Interviewer: What is the target?

Designer: A PilZ domain-containing protein from Subtercola, possibly just one domain of it.

Interviewer: Our starting binder is a 72-residue minibinder.

Target: MLARRTSAPPSSLRPMPPPAPTSNPDAEPAYAVPLRVDRGAAPVYRIINVGHEPLDGLTFSLIGSGVMQTGSPRRLDVGGTLDVIIRGEDLARRSVLVVRWFRPSGDEYLWRVSF

Binder: GEKELTIVKAVEGPRFVYTILEDEDGDIYDVLIPLEDLKNFPEIVKEVAKKGKRKNPFPDNYALKVKRNLIQ

Where does it sit?

Designer: Its fourth strand pairs with target backbone around Tyr31 and Leu110, while other strands cover the target's Ile63, Val96 and Val98. Every structure and outcome here is a computed prediction, with no experiment behind it.

Interviewer: Take E12D/D60E. Binder Glu12 has no steady contact, and loop residue Asp60 makes a backbone hydrogen bond to target Trp111.

Designer: The pair is predicted to be neutral. In a shifted pose, Asp12 grazes target Gly64, and Glu60 keeps its bond and adds one to Ser114, without evident gain.

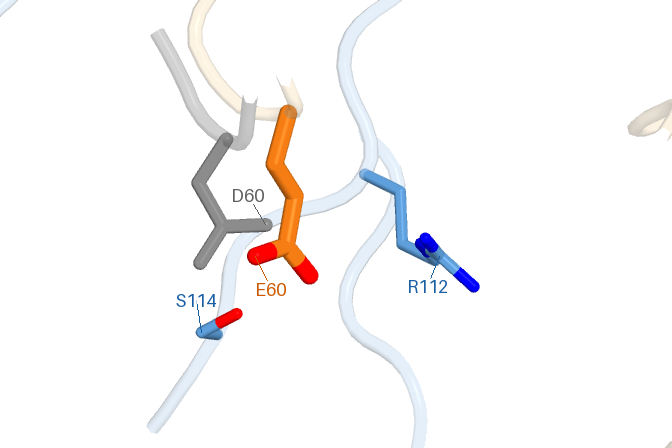
D60E beside target Arg112 and Ser114, with the old side chain gray, the new orange and target residues blue. Only one of the repeated predictions is pictured each time, with dashes for its possible hydrogen bonds; some don't hold up in repeat predictions, and the text doesn't count them.

Interviewer: What about Y18N? That second-strand tyrosine lies against target Ile63, Val96 and Val98.

Designer: Also predicted to be neutral. Asn18 has no lasting contact and the binder sits differently, suggesting the original pose isn't strongly preferred.

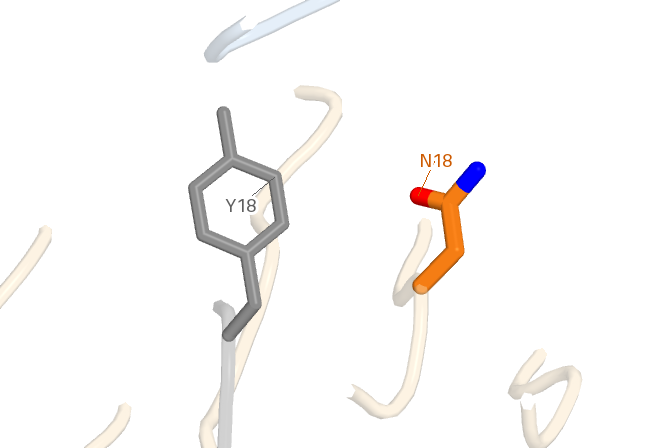
Y18N, with no target residue near enough to draw.

Interviewer: And Y62H/A63E, in the fourth strand? Binder Tyr62 touches target Ala30 and Tyr31; Ala63 pairs with Tyr31's backbone and nestles against Trp101 and Tyr109.

Designer: This is computed to be unfavorable, and no reliable pose emerges. A charge among aromatic rings may be costly, but either substitution could be responsible.

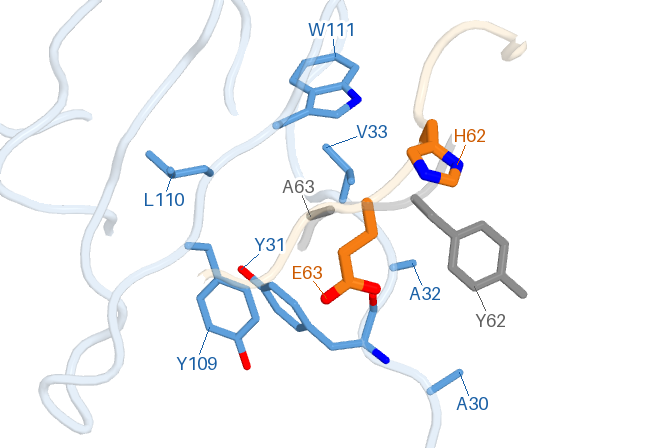
Y62H/A63E near target Ala30, Tyr31 and Tyr109.

Interviewer: I20D/Y29V? Binder Ile20, in the second strand, meets target Arg112; Tyr29 has no steady partner.

Designer: The variant is predicted to be neutral. The pose shifts and Asp20 forms a salt bridge with Arg112, perhaps only replacing the lost packing. Val29 stays unengaged.

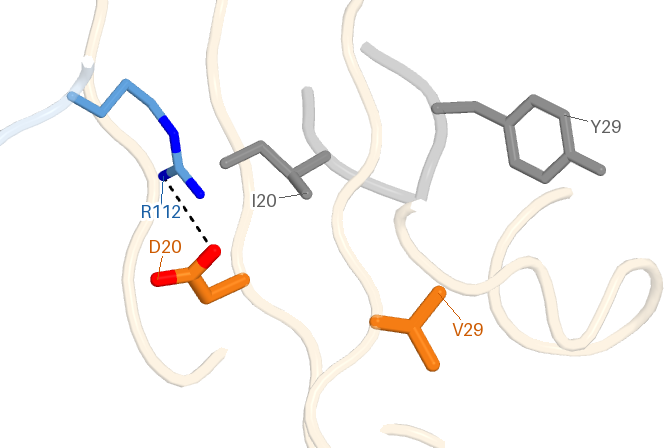
I20D/Y29V with target Arg112.

Interviewer: I28L alters a third-strand residue with no steady target contact.

Designer: It is computed to be strongly favorable and becomes the parent sequence. The binder shifts, with Leu28 against target Ile63, Arg94, Ser95 and Val96, and backbone-bonded to Arg93. Binder Val11 reaches target Leu110, and Pro14 reaches Asp26. Branching farther from the backbone probably lets leucine fit this patch.

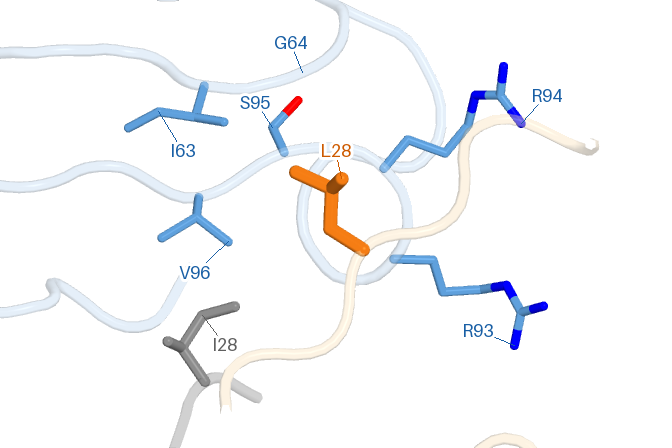
I28L among target Ile63, Arg93, Arg94 and Val96.

Interviewer: D30Q? In the same strand, Asp30 now forms a salt bridge with target Arg112.

Designer: That is predicted to be strongly deleterious, leaving no dependable pose. Glutamine lacks the negative charge, which likely anchors this strand.

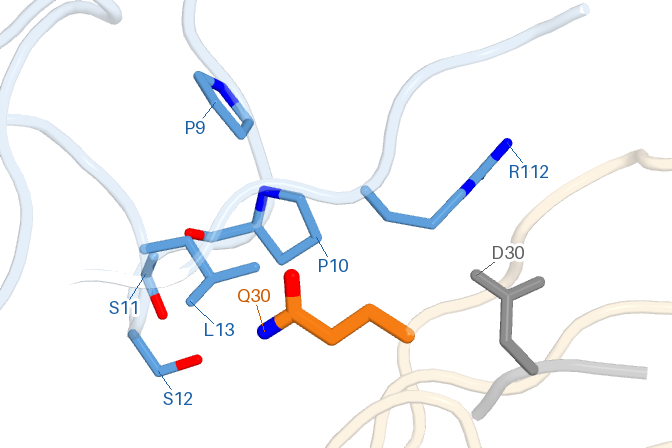
D30Q overlaid on the parent pose, with target Leu13 and Arg112.

Interviewer: D30N/K65F changes that aspartate and fourth-strand Lys65. The lysine bridges to target Asp107, touches Tyr109 and hydrogen-bonds to backbone at Pro25, Ala27 and Pro29.

Designer: Together they are computed to be highly unfavorable, with the placement uncertain. Neither new side chain can make a salt bridge, though their effects can't be separated.

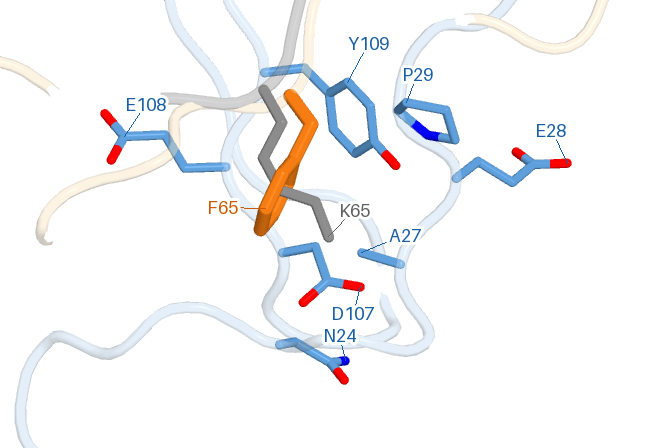
K65F near target Pro29, Asp107 and Tyr109.

Interviewer: P14K? This loop proline rests on target Asp26 and Pro29.

Designer: It is predicted to be severely deleterious. Lys14 finds no stable partner, the pose moves, and binder Val11 leaves target Leu110. Proline's rigidity may hold the loop in place.

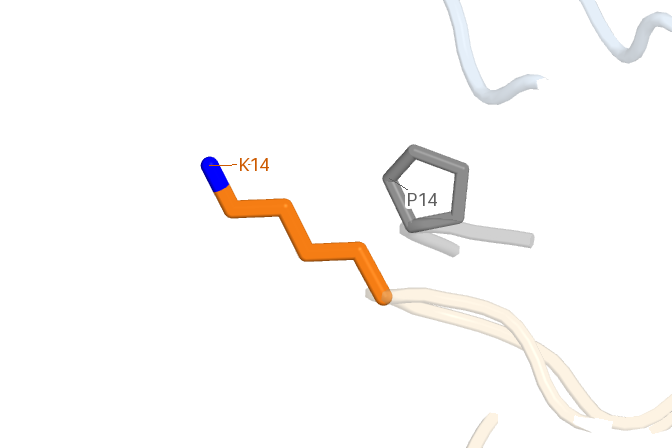
P14K, with no target residue within drawing range.

Interviewer: How about V11Q/K65F? First-strand Val11 touches target Leu110, and Lys65 has its bridge to Asp107.

Designer: The combination is computed to be very unfavorable. Gln11 keeps Leu110 and hydrogen-bonds to target Arg100. Phe65 retains packing but loses the bridge and the bonds to Pro25 and Ala27, while binder Pro14 disengages. Those losses may outweigh the new bond.

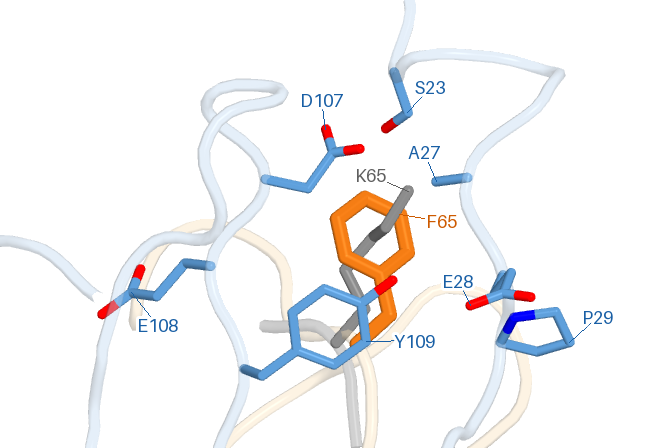
K65F beside target Ala27, Pro29, Asp107 and Tyr109.

Interviewer: P14R/A63K? That replaces the proline on target Asp26 and Pro29, and the alanine against Tyr31, Trp101 and Tyr109.

Designer: Predicted to be strongly deleterious, with no trustworthy pose. Losing the proline might suffice, so Lys63's share is unclear.

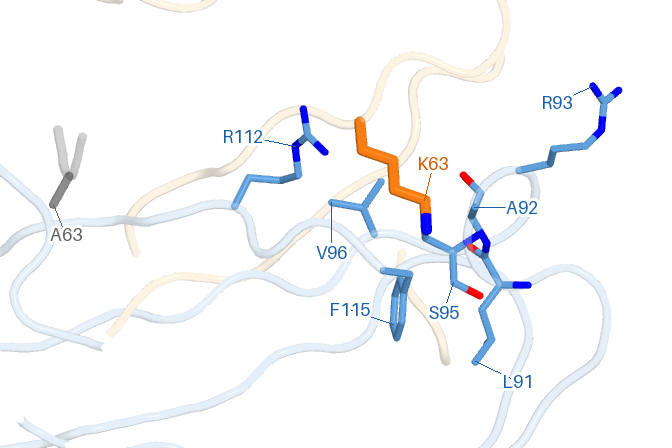
A63K overlaid on the parent pose, near target Arg93, Val96 and Arg112.

Interviewer: K9F/P57T? First-strand Lys9 touches target Ile63 near the like-charged Arg100; loop residue Pro57 has no steady contact.

Designer: This pair is predicted to be beneficial, and both enter the parent sequence. Phe9 covers target Ile63, Val98 and Leu110, plausibly trading repulsion for hydrophobic packing. Thr57 makes no steady contact, but could still contribute.

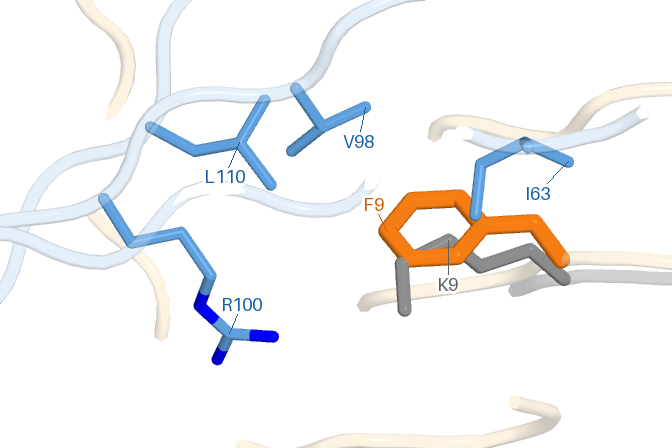
K9F among target Ile63, Val98, Arg100 and Leu110.

Interviewer: E36Q changes a helix residue with no regular target partner.

Designer: The substitution is predicted to be neutral. Gln36 has none either, so this charge seems dispensable.

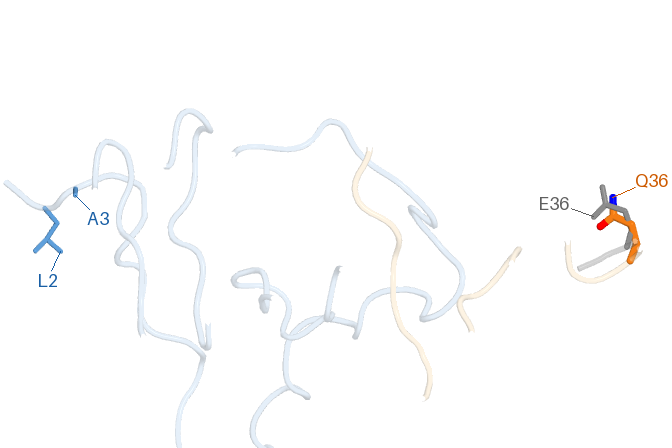
E36Q with target Leu2 and Ala3.

Interviewer: L28M? The leucine sits on target Ile63 and Arg94 through Val96, backbone-bonded to Arg93.

Designer: Methionine is predicted to be neutral. It keeps the bond and exchanges Val96 for Gly64; its flexible chain apparently fits comparably.

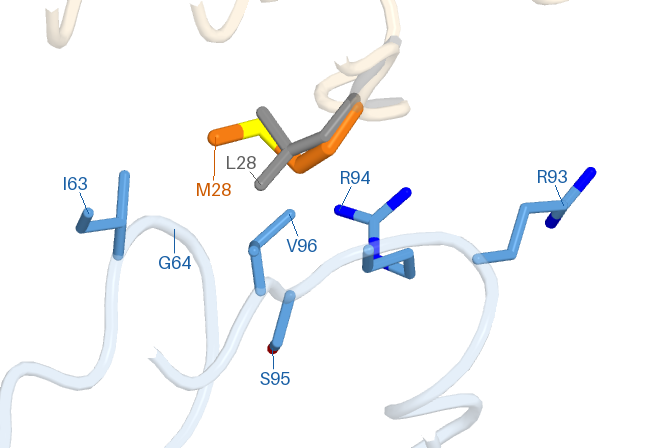
L28M beside target Ile63, Gly64 and Arg93.

Interviewer: L38F/A63L? Helical Leu38 has no steady target contact, and Ala63 adjoins target Tyr31, Trp101 and Tyr109.

Designer: They are computed to be highly unfavorable. Without a credible pose, I can't distinguish a disturbed binder helix from a poor fit at position 63.

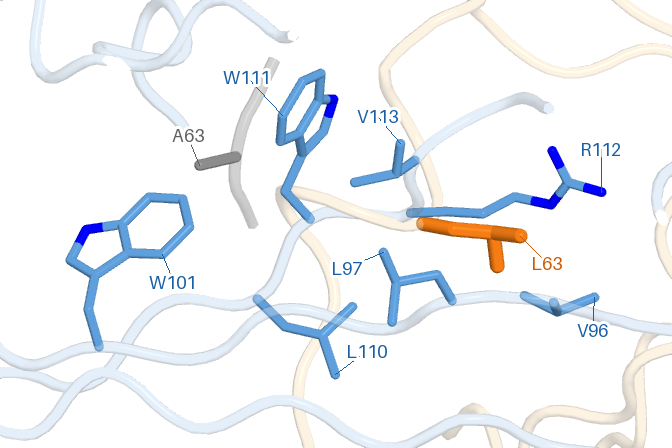
A63L overlaid on the parent pose, near target Trp101, Leu110 and Trp111.

Interviewer: And L28F, replacing the leucine by target Ile63 and Arg93?

Designer: It is predicted to be deleterious. Phe28 covers the patch, but the backbone bond to Arg93 disappears and binder Ile20 loses target Ile63. The ring may hold the strand away.

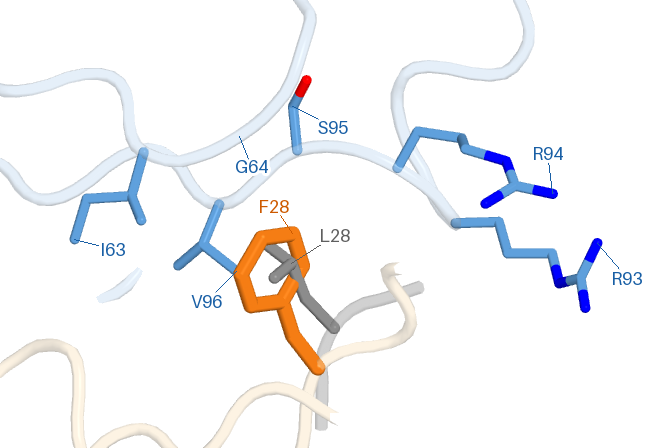
L28F against target Ile63, Arg93 and Val96.

Interviewer: K65R/V66K? Binder Lys65 bridges to target Asp107; Val66 pairs with Glu108's backbone and touches Leu110.

Designer: The variant is computed to be strongly unfavorable. Lys66 gains a salt bridge to Glu108, but Arg65 lacks the one to Asp107, and binder Phe9 and Tyr18 leave target Leu110. Charge alone seems insufficient here.

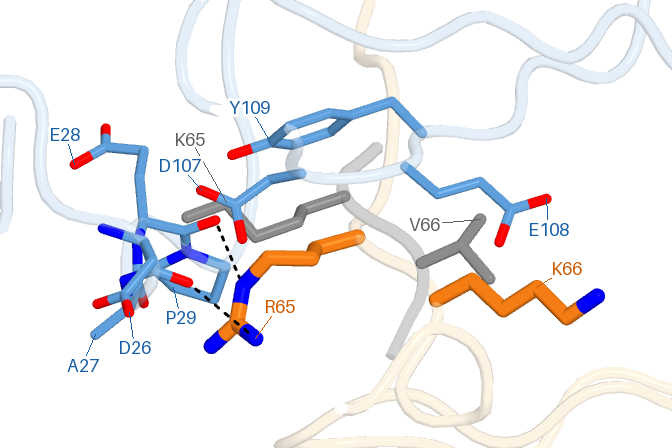
K65R/V66K near target Asp107, Glu108 and Tyr109.

Interviewer: D25K/A63Y? Loop residue Asp25 makes a backbone hydrogen bond to target Arg94, and Ala63 has its Tyr31 pairing and aromatic neighbors.

Designer: Overall it is predicted to be neutral. Lys25 only brushes Arg94. Tyr63 loses the pairing and Trp101, but spreads over target Ala27, Tyr31 through Val33 and Tyr109, and bonds to Glu28's backbone. Gains may offset losses, so bulk isn't necessarily excluded.

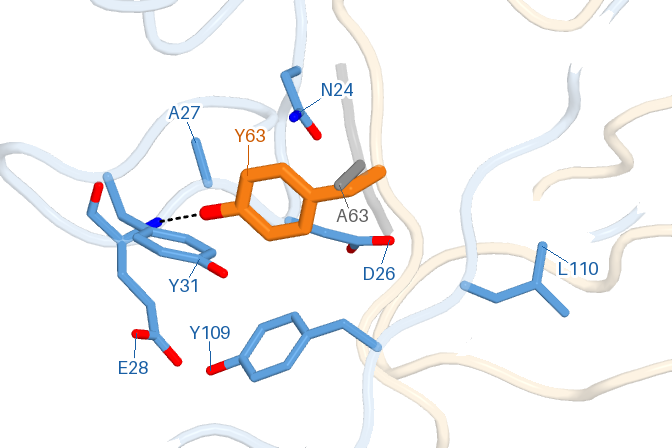
A63Y near target Ala27, Glu28, Tyr31 and Tyr109.

Interviewer: Which design comes out best?

Designer: The one carrying K9F/I28L/P57T. Against the start it is computed to be far more favorable, with a confidently modelled interface.

Its sequence: GEKELTIVFAVEGPRFVYTILEDEDGDLYDVLIPLEDLKNFPEIVKEVAKKGKRKNTFPDNYALKVKRNLIQ

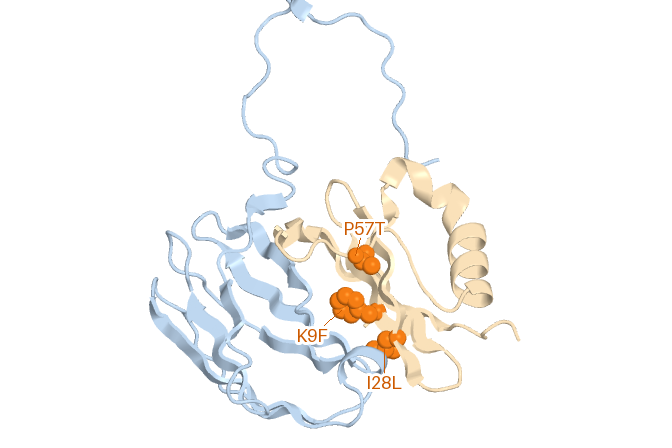
The final complex, with the target pale blue, the binder pale orange and substituted side chains as orange spheres.

Interviewer: So what does this target want?

Designer: The predictions favor hydrophobic cover around its Ile63: leucine or methionine at binder position 28, with backbone bonding to target Arg93, and probably phenylalanine at 9, reaching Val98 and Leu110. They also favor binder Asp30 opposite target Arg112, and Pro14 against the target's Asp26 loop.

The fourth strand supplies backbone pairing. Binder Ala63, Lys65 facing target Asp107, and Val66 look the safest choices there, although they changed only alongside other substitutions. The predictions argue against phenylalanine at 28, losing the charge at 30, replacing Pro14, or gaining a polar contact at the expense of established ones.